Design review: a minibinder against the BRCT domain of mimivirus DNA ligase

The target was the BRCT domain of DNA ligase from Acanthamoeba polyphaga mimivirus: NSEGIFQNQTVVFTGFRNADWQKFIENEGGKVSGSVSKNTSLLVYNDGEESSAKYQKAKQLGIKTMTKSSFSKKFEK

The starting design was a helical minibinder of 89 residues: SLSLEEREVREAYRRNRRLFLRLFRYFLREVARQAGGKLRAAAEELLADIAGLPDEIVLYSAIDFFEENPEEFREFMRLFRREEARLAQ

The two are predicted to dock like this:
């Protein structure tokens, strides 16, 4: 049963870490990885940090990106 | 601001793209053979990920890998410079 918000999704954070967000993603059927790959579903990056290698790889591979602020607004209370 | 690793890797890539890419793949294979734990896993996963990908994506992958692994960065750059000098003879 694949009912979690992040079911079968791999999320990468760049420029920061957040244990609570990792736990939330895992509880919702996903996982957090340390590197961007072809299998990455979402990259969450620090606002304004659009020159990192992880960000550029994600953009070239067509991987969805979201700022840290946007992620917080969408998924935190 | 650019890390030391990113600046040096980009410069090496620009100086000799073909050498850089060949040595990076060779280096990852050697790390996968000799290392253990997270480093071995990272090298193995990266080799699989970059297979068949465009040069620029391999460049970004190299930057990310070396920023996370400074000792490997230093070893790779020593190898790259040595091979670069050999080819200049």
């Amino acid at each position: 049963n694949s009912e979690g918000i992040f079911q079968n999704q791999t999320v990468v954070f760049t420029g920061f870490r957040n244990a609570d967000w990792q736990k939330f993603i895992e509880n919702e059927g996903g996982k957090v990885s340390g590197s961007v790959s072809k299998n990455t579903s979402l990259l969450v990056y620090n606002d304004g940090e659009e020159s990192s290698a992880k960000y550029q790889k994600a953009k070239q591979l067509g991987i969805k990106t979201m700022t840290k602020s946007s992620f917080s607004k969408k998924f935190e209370k | 601001s650019l890390s030391l690793e990113e600046r040096e890797v980009r410069e090496a890539y620009r100086r000799n793209r073909r050498l850089f890419l060949r040595l990076f793949r060779y280096f990852l294979r050697e790390v996968a053979r000799q290392a253990g734990g997270k480093l071995r896993a990272a090298a193995e996963e990266l080799l699989a990920d970059i297979a068949g990908l465009p040069d620029e994506i391999v460049l970004y992958s190299a930057i990310d890998f070396f920023e996370e692994n400074p000792e490997e960065f230093r070893e790779f750059m020593r190898l790259f410079r040595r091979e670069e000098a050999r080819l200049a003879q």

The site on the target combined a loop, running from G34 to K38, with a helix presenting A53, K54, Q56, K57, Q60 and L61. It offered positively charged lysines among polar groups and small hydrophobic patches. In the starting design, D49 on the binder's third helix reached both the loop and target K57. The binder's fourth helix lay against the target helix through I57, Y60, S61, I63, D64 and E68.

All structures and binding changes described here were predicted by computation, and none was observed experimentally. Each step mutated the best design so far and was compared with it.

Step 1. Basically, Y60->H pushed predicted binding sharply downward. On the binder's fourth helix, the tyrosine had rested against target A53, Q56, K57 and Q60 and hydrogen-bonded to Q56. With histidine, no reliable complex emerged, suggesting that the smaller, more polar ring could not cover this stretch of helix.

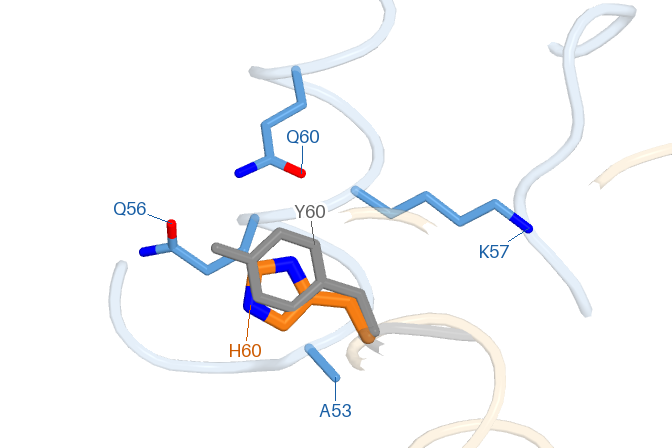
Binder Y60->H, with the old side chain in gray, the new one in orange, and target A53, Q56, K57 and Q60 in blue. Each close-up shows one of several predicted models, with close polar atoms joined by dashes; the description keeps to bonds found in a majority of the models.

Step 2. Think of E6->D as an upgrade to predicted binding, and one that was carried forward. The glutamate, on the binder's first helix, had only grazed target S51, and the shorter aspartate only grazed target A53. The charge was unchanged, and such faint contacts did not explain the gain.

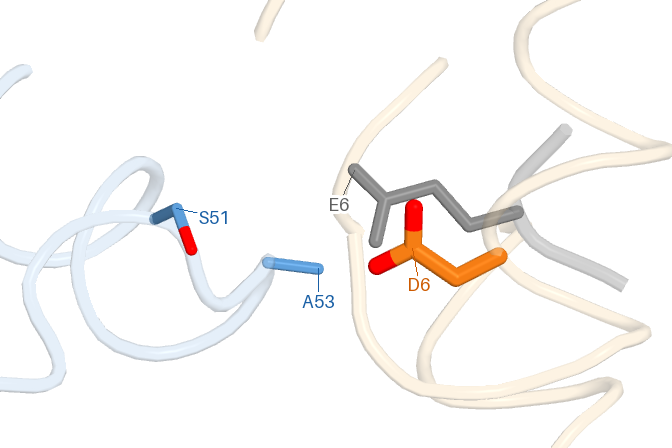
Binder E6->D beside target S51 and A53.

Step 3. Probably, E56->R left the binder holding the target less tightly, according to the prediction. Both side chains merely brushed target Q60 from the fourth helix, but binder L53 lost its packing against target K38. Reversing a negative charge near a lysine-rich site may also have been unfavorable.

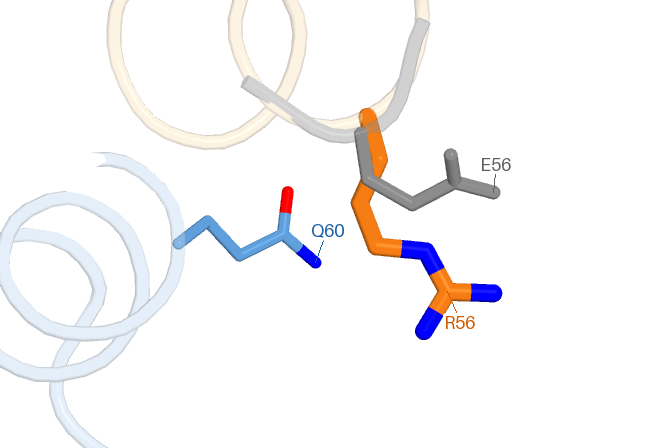
Binder E56->R near target Q60.

Step 4. Basically, D64->S moved computed binding downward. The aspartate on the fourth helix had packed against target K54 and formed a salt bridge with it. Serine kept the packing but had no charge to offer, which pointed to the salt bridge as the useful part.

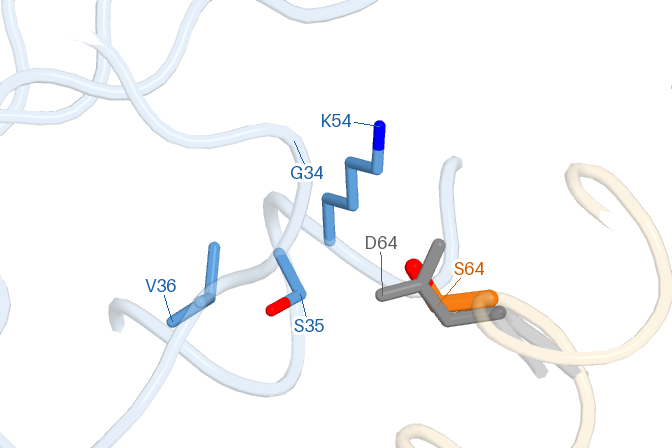
Binder D64->S with target G34, S35, V36 and K54.

Step 5. Think of D64->Y as a downgrade to modelled binding. Tyrosine reached further, packing against target S35, A53 and K54 and hydrogen-bonding to S35, K57 and the V36 backbone, while binder E45 gained a hydrogen bond to target S33. However, the salt bridge disappeared, and target K38 lost both its backbone hydrogen bond with binder D49 and its packing with binder L53. The new contacts apparently could not repay those losses.

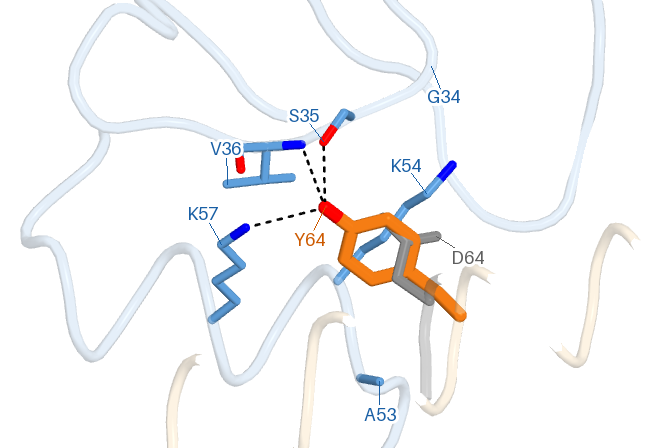
Binder D64->Y among target G34, S35, V36, A53, K54 and K57.

Step 6. Probably, D49->A left the binder far less tightly bound, as modelled. The aspartate on the third helix had lain against target S37, hydrogen-bonded to the K38 backbone and paired with the charge of K57. Alanine could supply neither polar interaction, and the binder found no dependable placement, plausibly because this link between the target's loop and helix was gone.

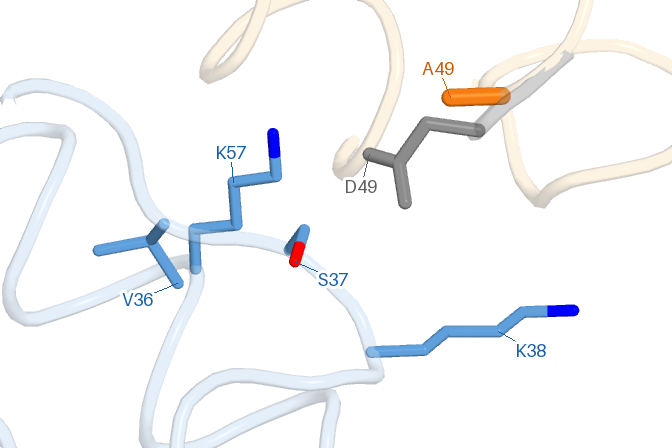
Binder D49->A with target V36, S37, K38 and K57.

Step 7. Basically, D49->L together with I63->L drove predicted binding steeply downward, leaving no convincing complex. Leucine at binder position 49 had roughly the shape of aspartate but no carboxylate for target K38 and K57. The other mutation reshaped a fourth-helix side chain that had sat against target A53. Losing D49 could have been enough, although the two effects were not separated.

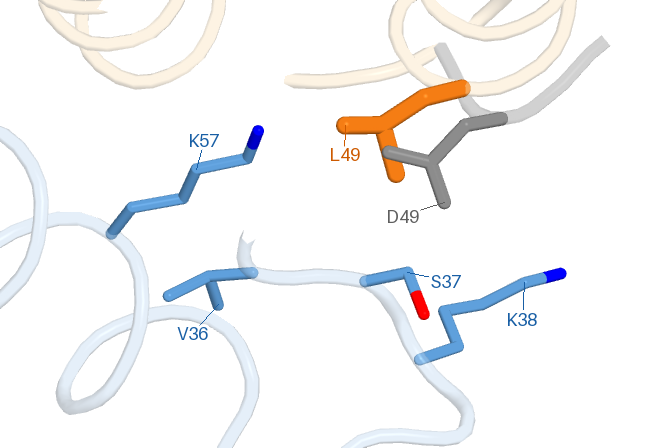
Binder D49->L facing target V36, S37, K38 and K57.

Step 8. Think of D49->T with D64->Y as a major downgrade to expected binding. The pair removed the binder's salt bridge from D49 to target K57 and that from D64 to target K54, and the binding position became uncertain. The tyrosine alone had done less harm, so threonine's short, neutral side chain seemed a poor substitute for aspartate.

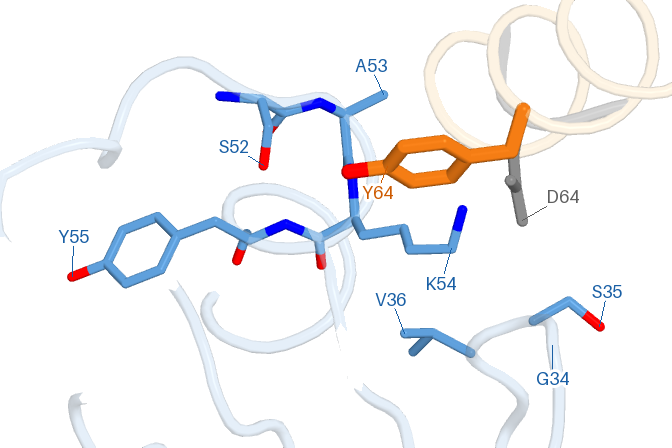
Binder D64->Y, with the variant laid onto the earlier design's pose, near target G34 to V36 and S52 to Y55.

Step 9. Probably, D64->W left the binder with a much looser predicted hold. Tryptophan could not form the salt bridge to target K54, and no trustworthy arrangement was found. Serine and tyrosine had lost the same charge at a smaller cost, so the bulkier indole may also have been hard to fit.

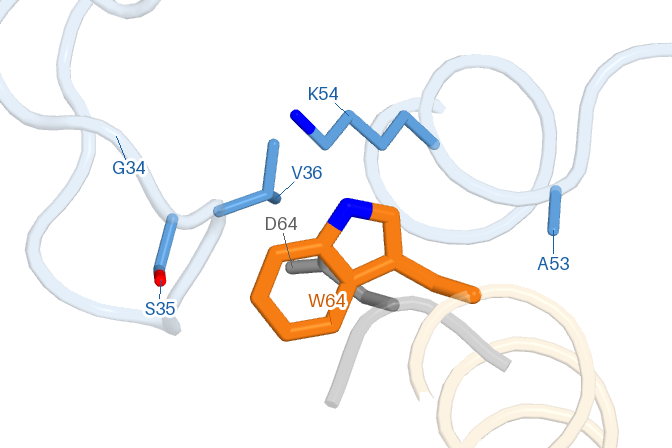
Binder D64->W with target G34, S35, V36, A53 and K54.

Step 10. Basically, I57->V pushed predicted binding upward, and it joined E6->D in the best design so far. Valine kept isoleucine's packing from the fourth helix against target K57, Q60 and L61, while binder L53 gained contact with target L61. Trimming one carbon may have let the neighboring binder loop settle closer while preserving the hydrophobic contact.

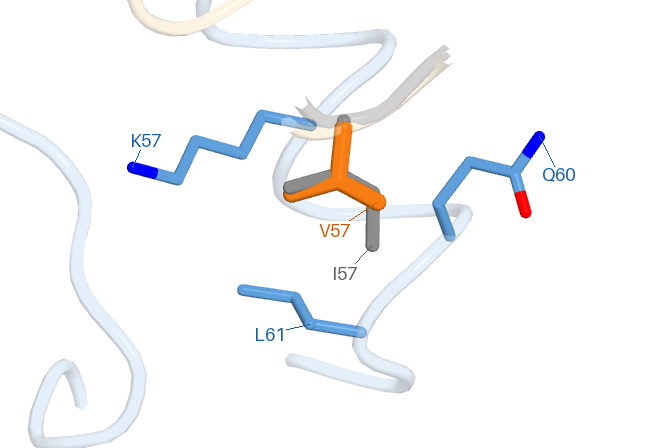
Binder I57->V against target K57, Q60 and L61.

Step 11. Think of A35->G as a neutral mutation for computed binding, and it was not kept at this step. Neither residue made lasting contact with the target from this binder loop, and any added flexibility seemed to matter little.

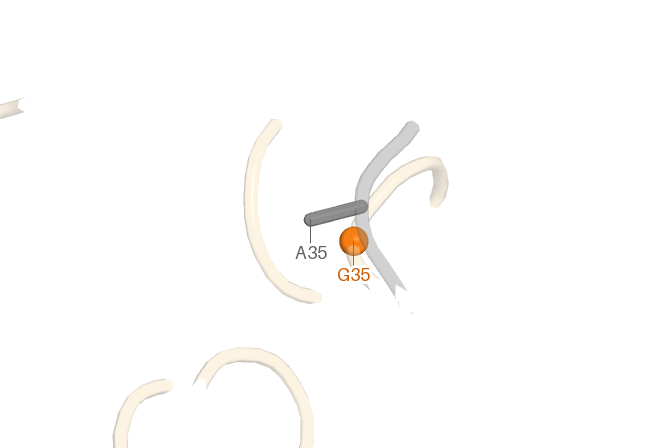
Binder A35->G, with no target residue close enough to be drawn.

Step 12. Probably, D49->Y left the binder gripping the target far more weakly in the prediction. The aspartate still met target S37, K38 and K57, and by now its own backbone also hydrogen-bonded to K38. Tyrosine gave no credible complex, suggesting that a large ring with a hydroxyl replaced the carboxylate no better than alanine had.

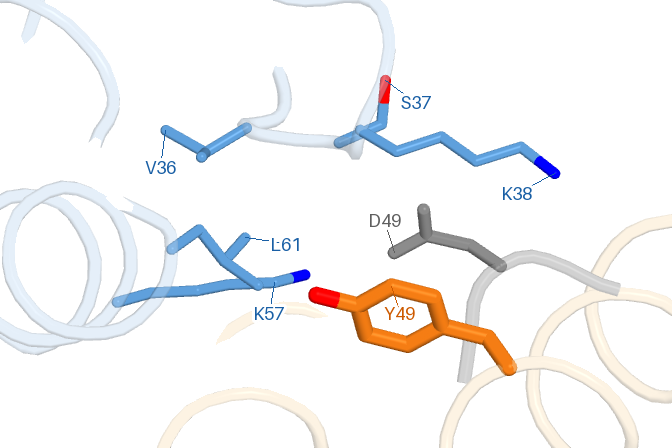
Binder D49->Y beside target V36, S37, K38, K57 and L61.

Step 13. Basically, D49->A combined with V57->A sent modelled binding far downward, and the binder could not be placed reliably. The pair removed the carboxylate and shortened the side chain covering target K57, Q60 and L61. Because D49->A alone had already caused a large loss, this said little about alanine at binder position 57.

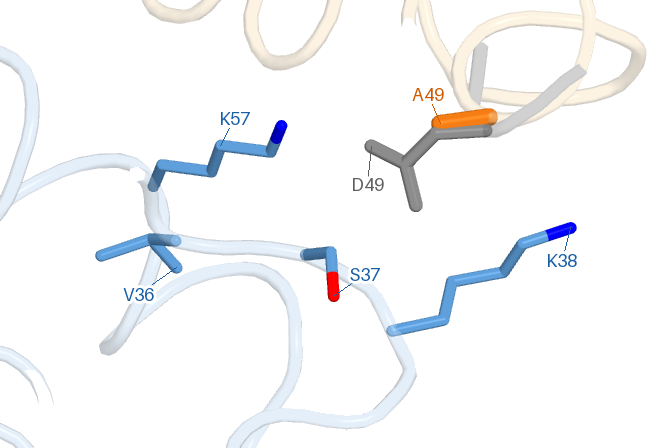
Binder D49->A, with the variant laid onto the earlier design's pose, near target V36, S37, K38 and K57.

Step 14. Think of L87->A as making little difference to predicted binding, so the leucine stayed. This position on the binder's fifth helix had no persistent target contact before or after, consistent with its lying outside the interface.

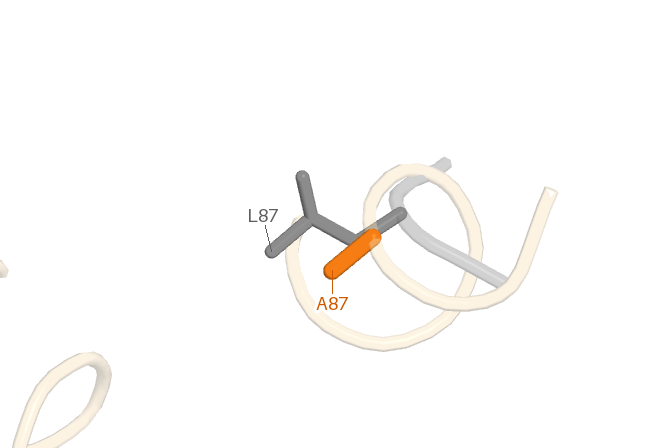
Binder L87->A, with no target residue near enough to show.

Step 15. Probably, S61->Q left the binder much less firmly attached, as computed. The serine had hydrogen-bonded to target K57 from the fourth helix. Glutamine can also accept hydrogen bonds, but it yielded no well-defined complex, perhaps because it was too long for the space between the helices.

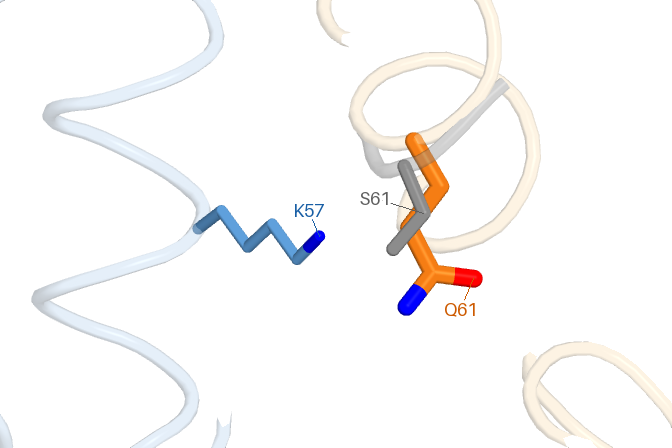
Binder S61->Q next to target K57.

Step 16. Basically, R10->W pushed expected binding a long way down. From the first helix, arginine had hydrogen-bonded to target Q56 and the backbone of target S51. Tryptophan made no sustained contact, and packing was also lost between binder L53 and target K38 and between binder Y60 and target Q60. The long, flexible hydrogen-bond donor may have helped seat the whole binder.

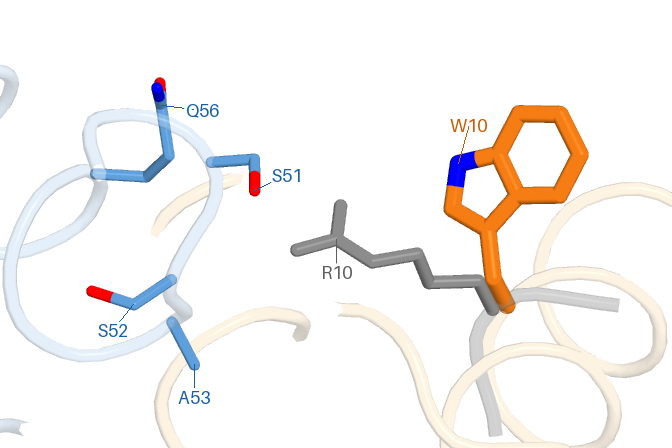
Binder R10->W with target S51, S52, A53 and Q56.

Step 17. Think of I63->A as a downgrade to computed binding. Isoleucine had packed against target A53, which alanine scarcely reached. Binder D6 gained a hydrogen bond to the backbone of that target residue, and binder E68 gained salt bridges to target R17 and K54, but these apparently did not make up for the lost hydrophobic cover.

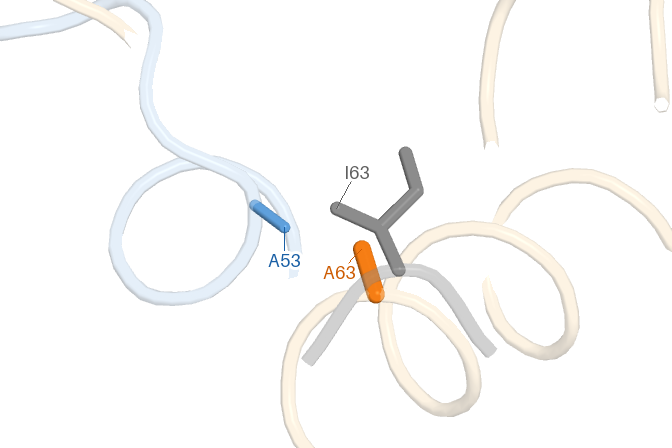
Binder I63->A opposite target A53.

Step 18. Probably, Y60->N left the binder far less tightly bound in the model. Asparagine had no ring to spread across target A53, Q56, K57 and Q60, and the docking became unreliable. Tyrosine's hydrogen bond to Q56 was already absent from the best design so far, so its broad packing surface was the likelier loss.

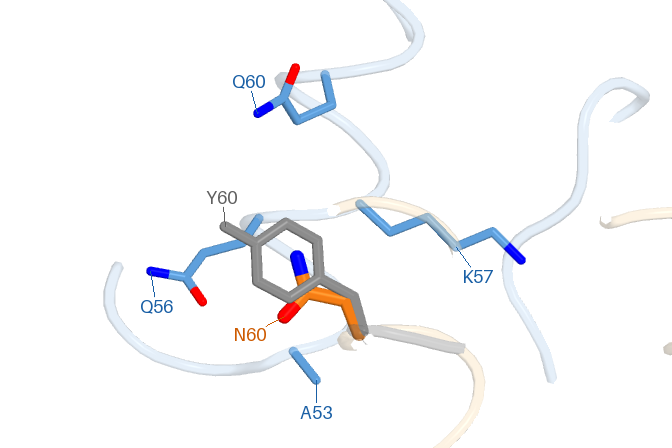
Binder Y60->N, with the variant laid onto the earlier design's pose, beside target A53, Q56, K57 and Q60.

Step 19. Basically, A35->G together with L53->S pushed predicted binding upward, and both loop mutations were kept. Binder position 35 still had no lasting target contact. The leucine had packed against target K38 and L61, whereas serine only brushed K38. Binder A51 gained a hydrogen bond from its backbone to target K38, and binder E56 lost one to target Q60. Since A35->G alone had been neutral, the serine may have freed its loop to make that backbone contact, although it was never tried without the glycine.

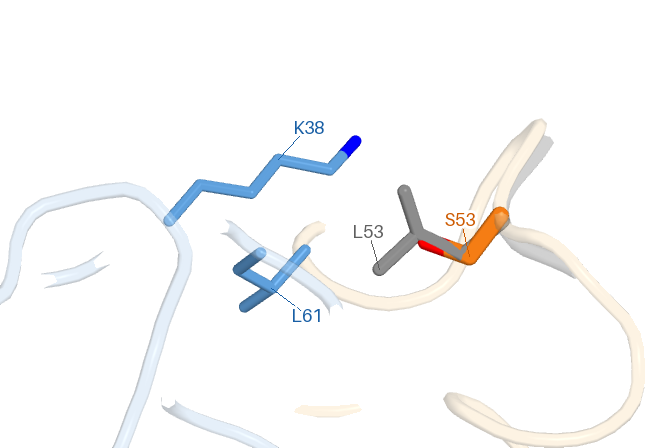
Binder L53->S near target K38 and L61.

The best design overall carried E6->D, A35->G, L53->S and I57->V, and was predicted to bind far better than the start, with a confidently modelled interface: SLSLEDREVREAYRRNRRLFLRLFRYFLREVARQGGGKLRAAAEELLADIAGSPDEVVLYSAIDFFEENPEEFREFMRLFRREEARLAQ

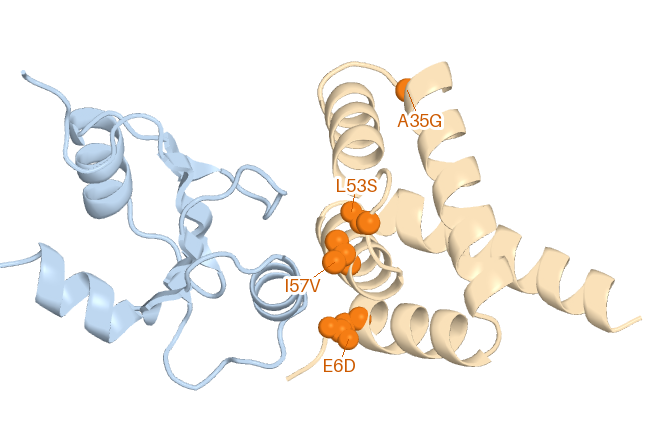
The whole final complex, with the target in pale blue, the binder in pale orange and the side chains that differ from the start as orange spheres.

For this target, the predictions favored well-placed acids facing its lysines. Binder D49 tied the target loop to target K57, and every variant lacking it fared far worse. Binder D64 paired with target K54 and outperformed both small polar and aromatic replacements. Along the target helix, the predictions favored a broad aromatic ring at binder position 60, a small hydroxyl at 61, a hydrophobic side chain at 63 long enough to reach target A53, and a compact valine at 57. Binder R10 supplied a long hydrogen-bond donor for target Q56, and the backbone of binder A51 engaged target K38.

The predicted gains came with smaller side chains around this core, although the contacts did not account for all of them. The changes to avoid were neutralizing D49 or D64, shrinking Y60 or I63, putting bulk at binder positions 61 or 64, trading R10 for tryptophan and reversing the charge of E56.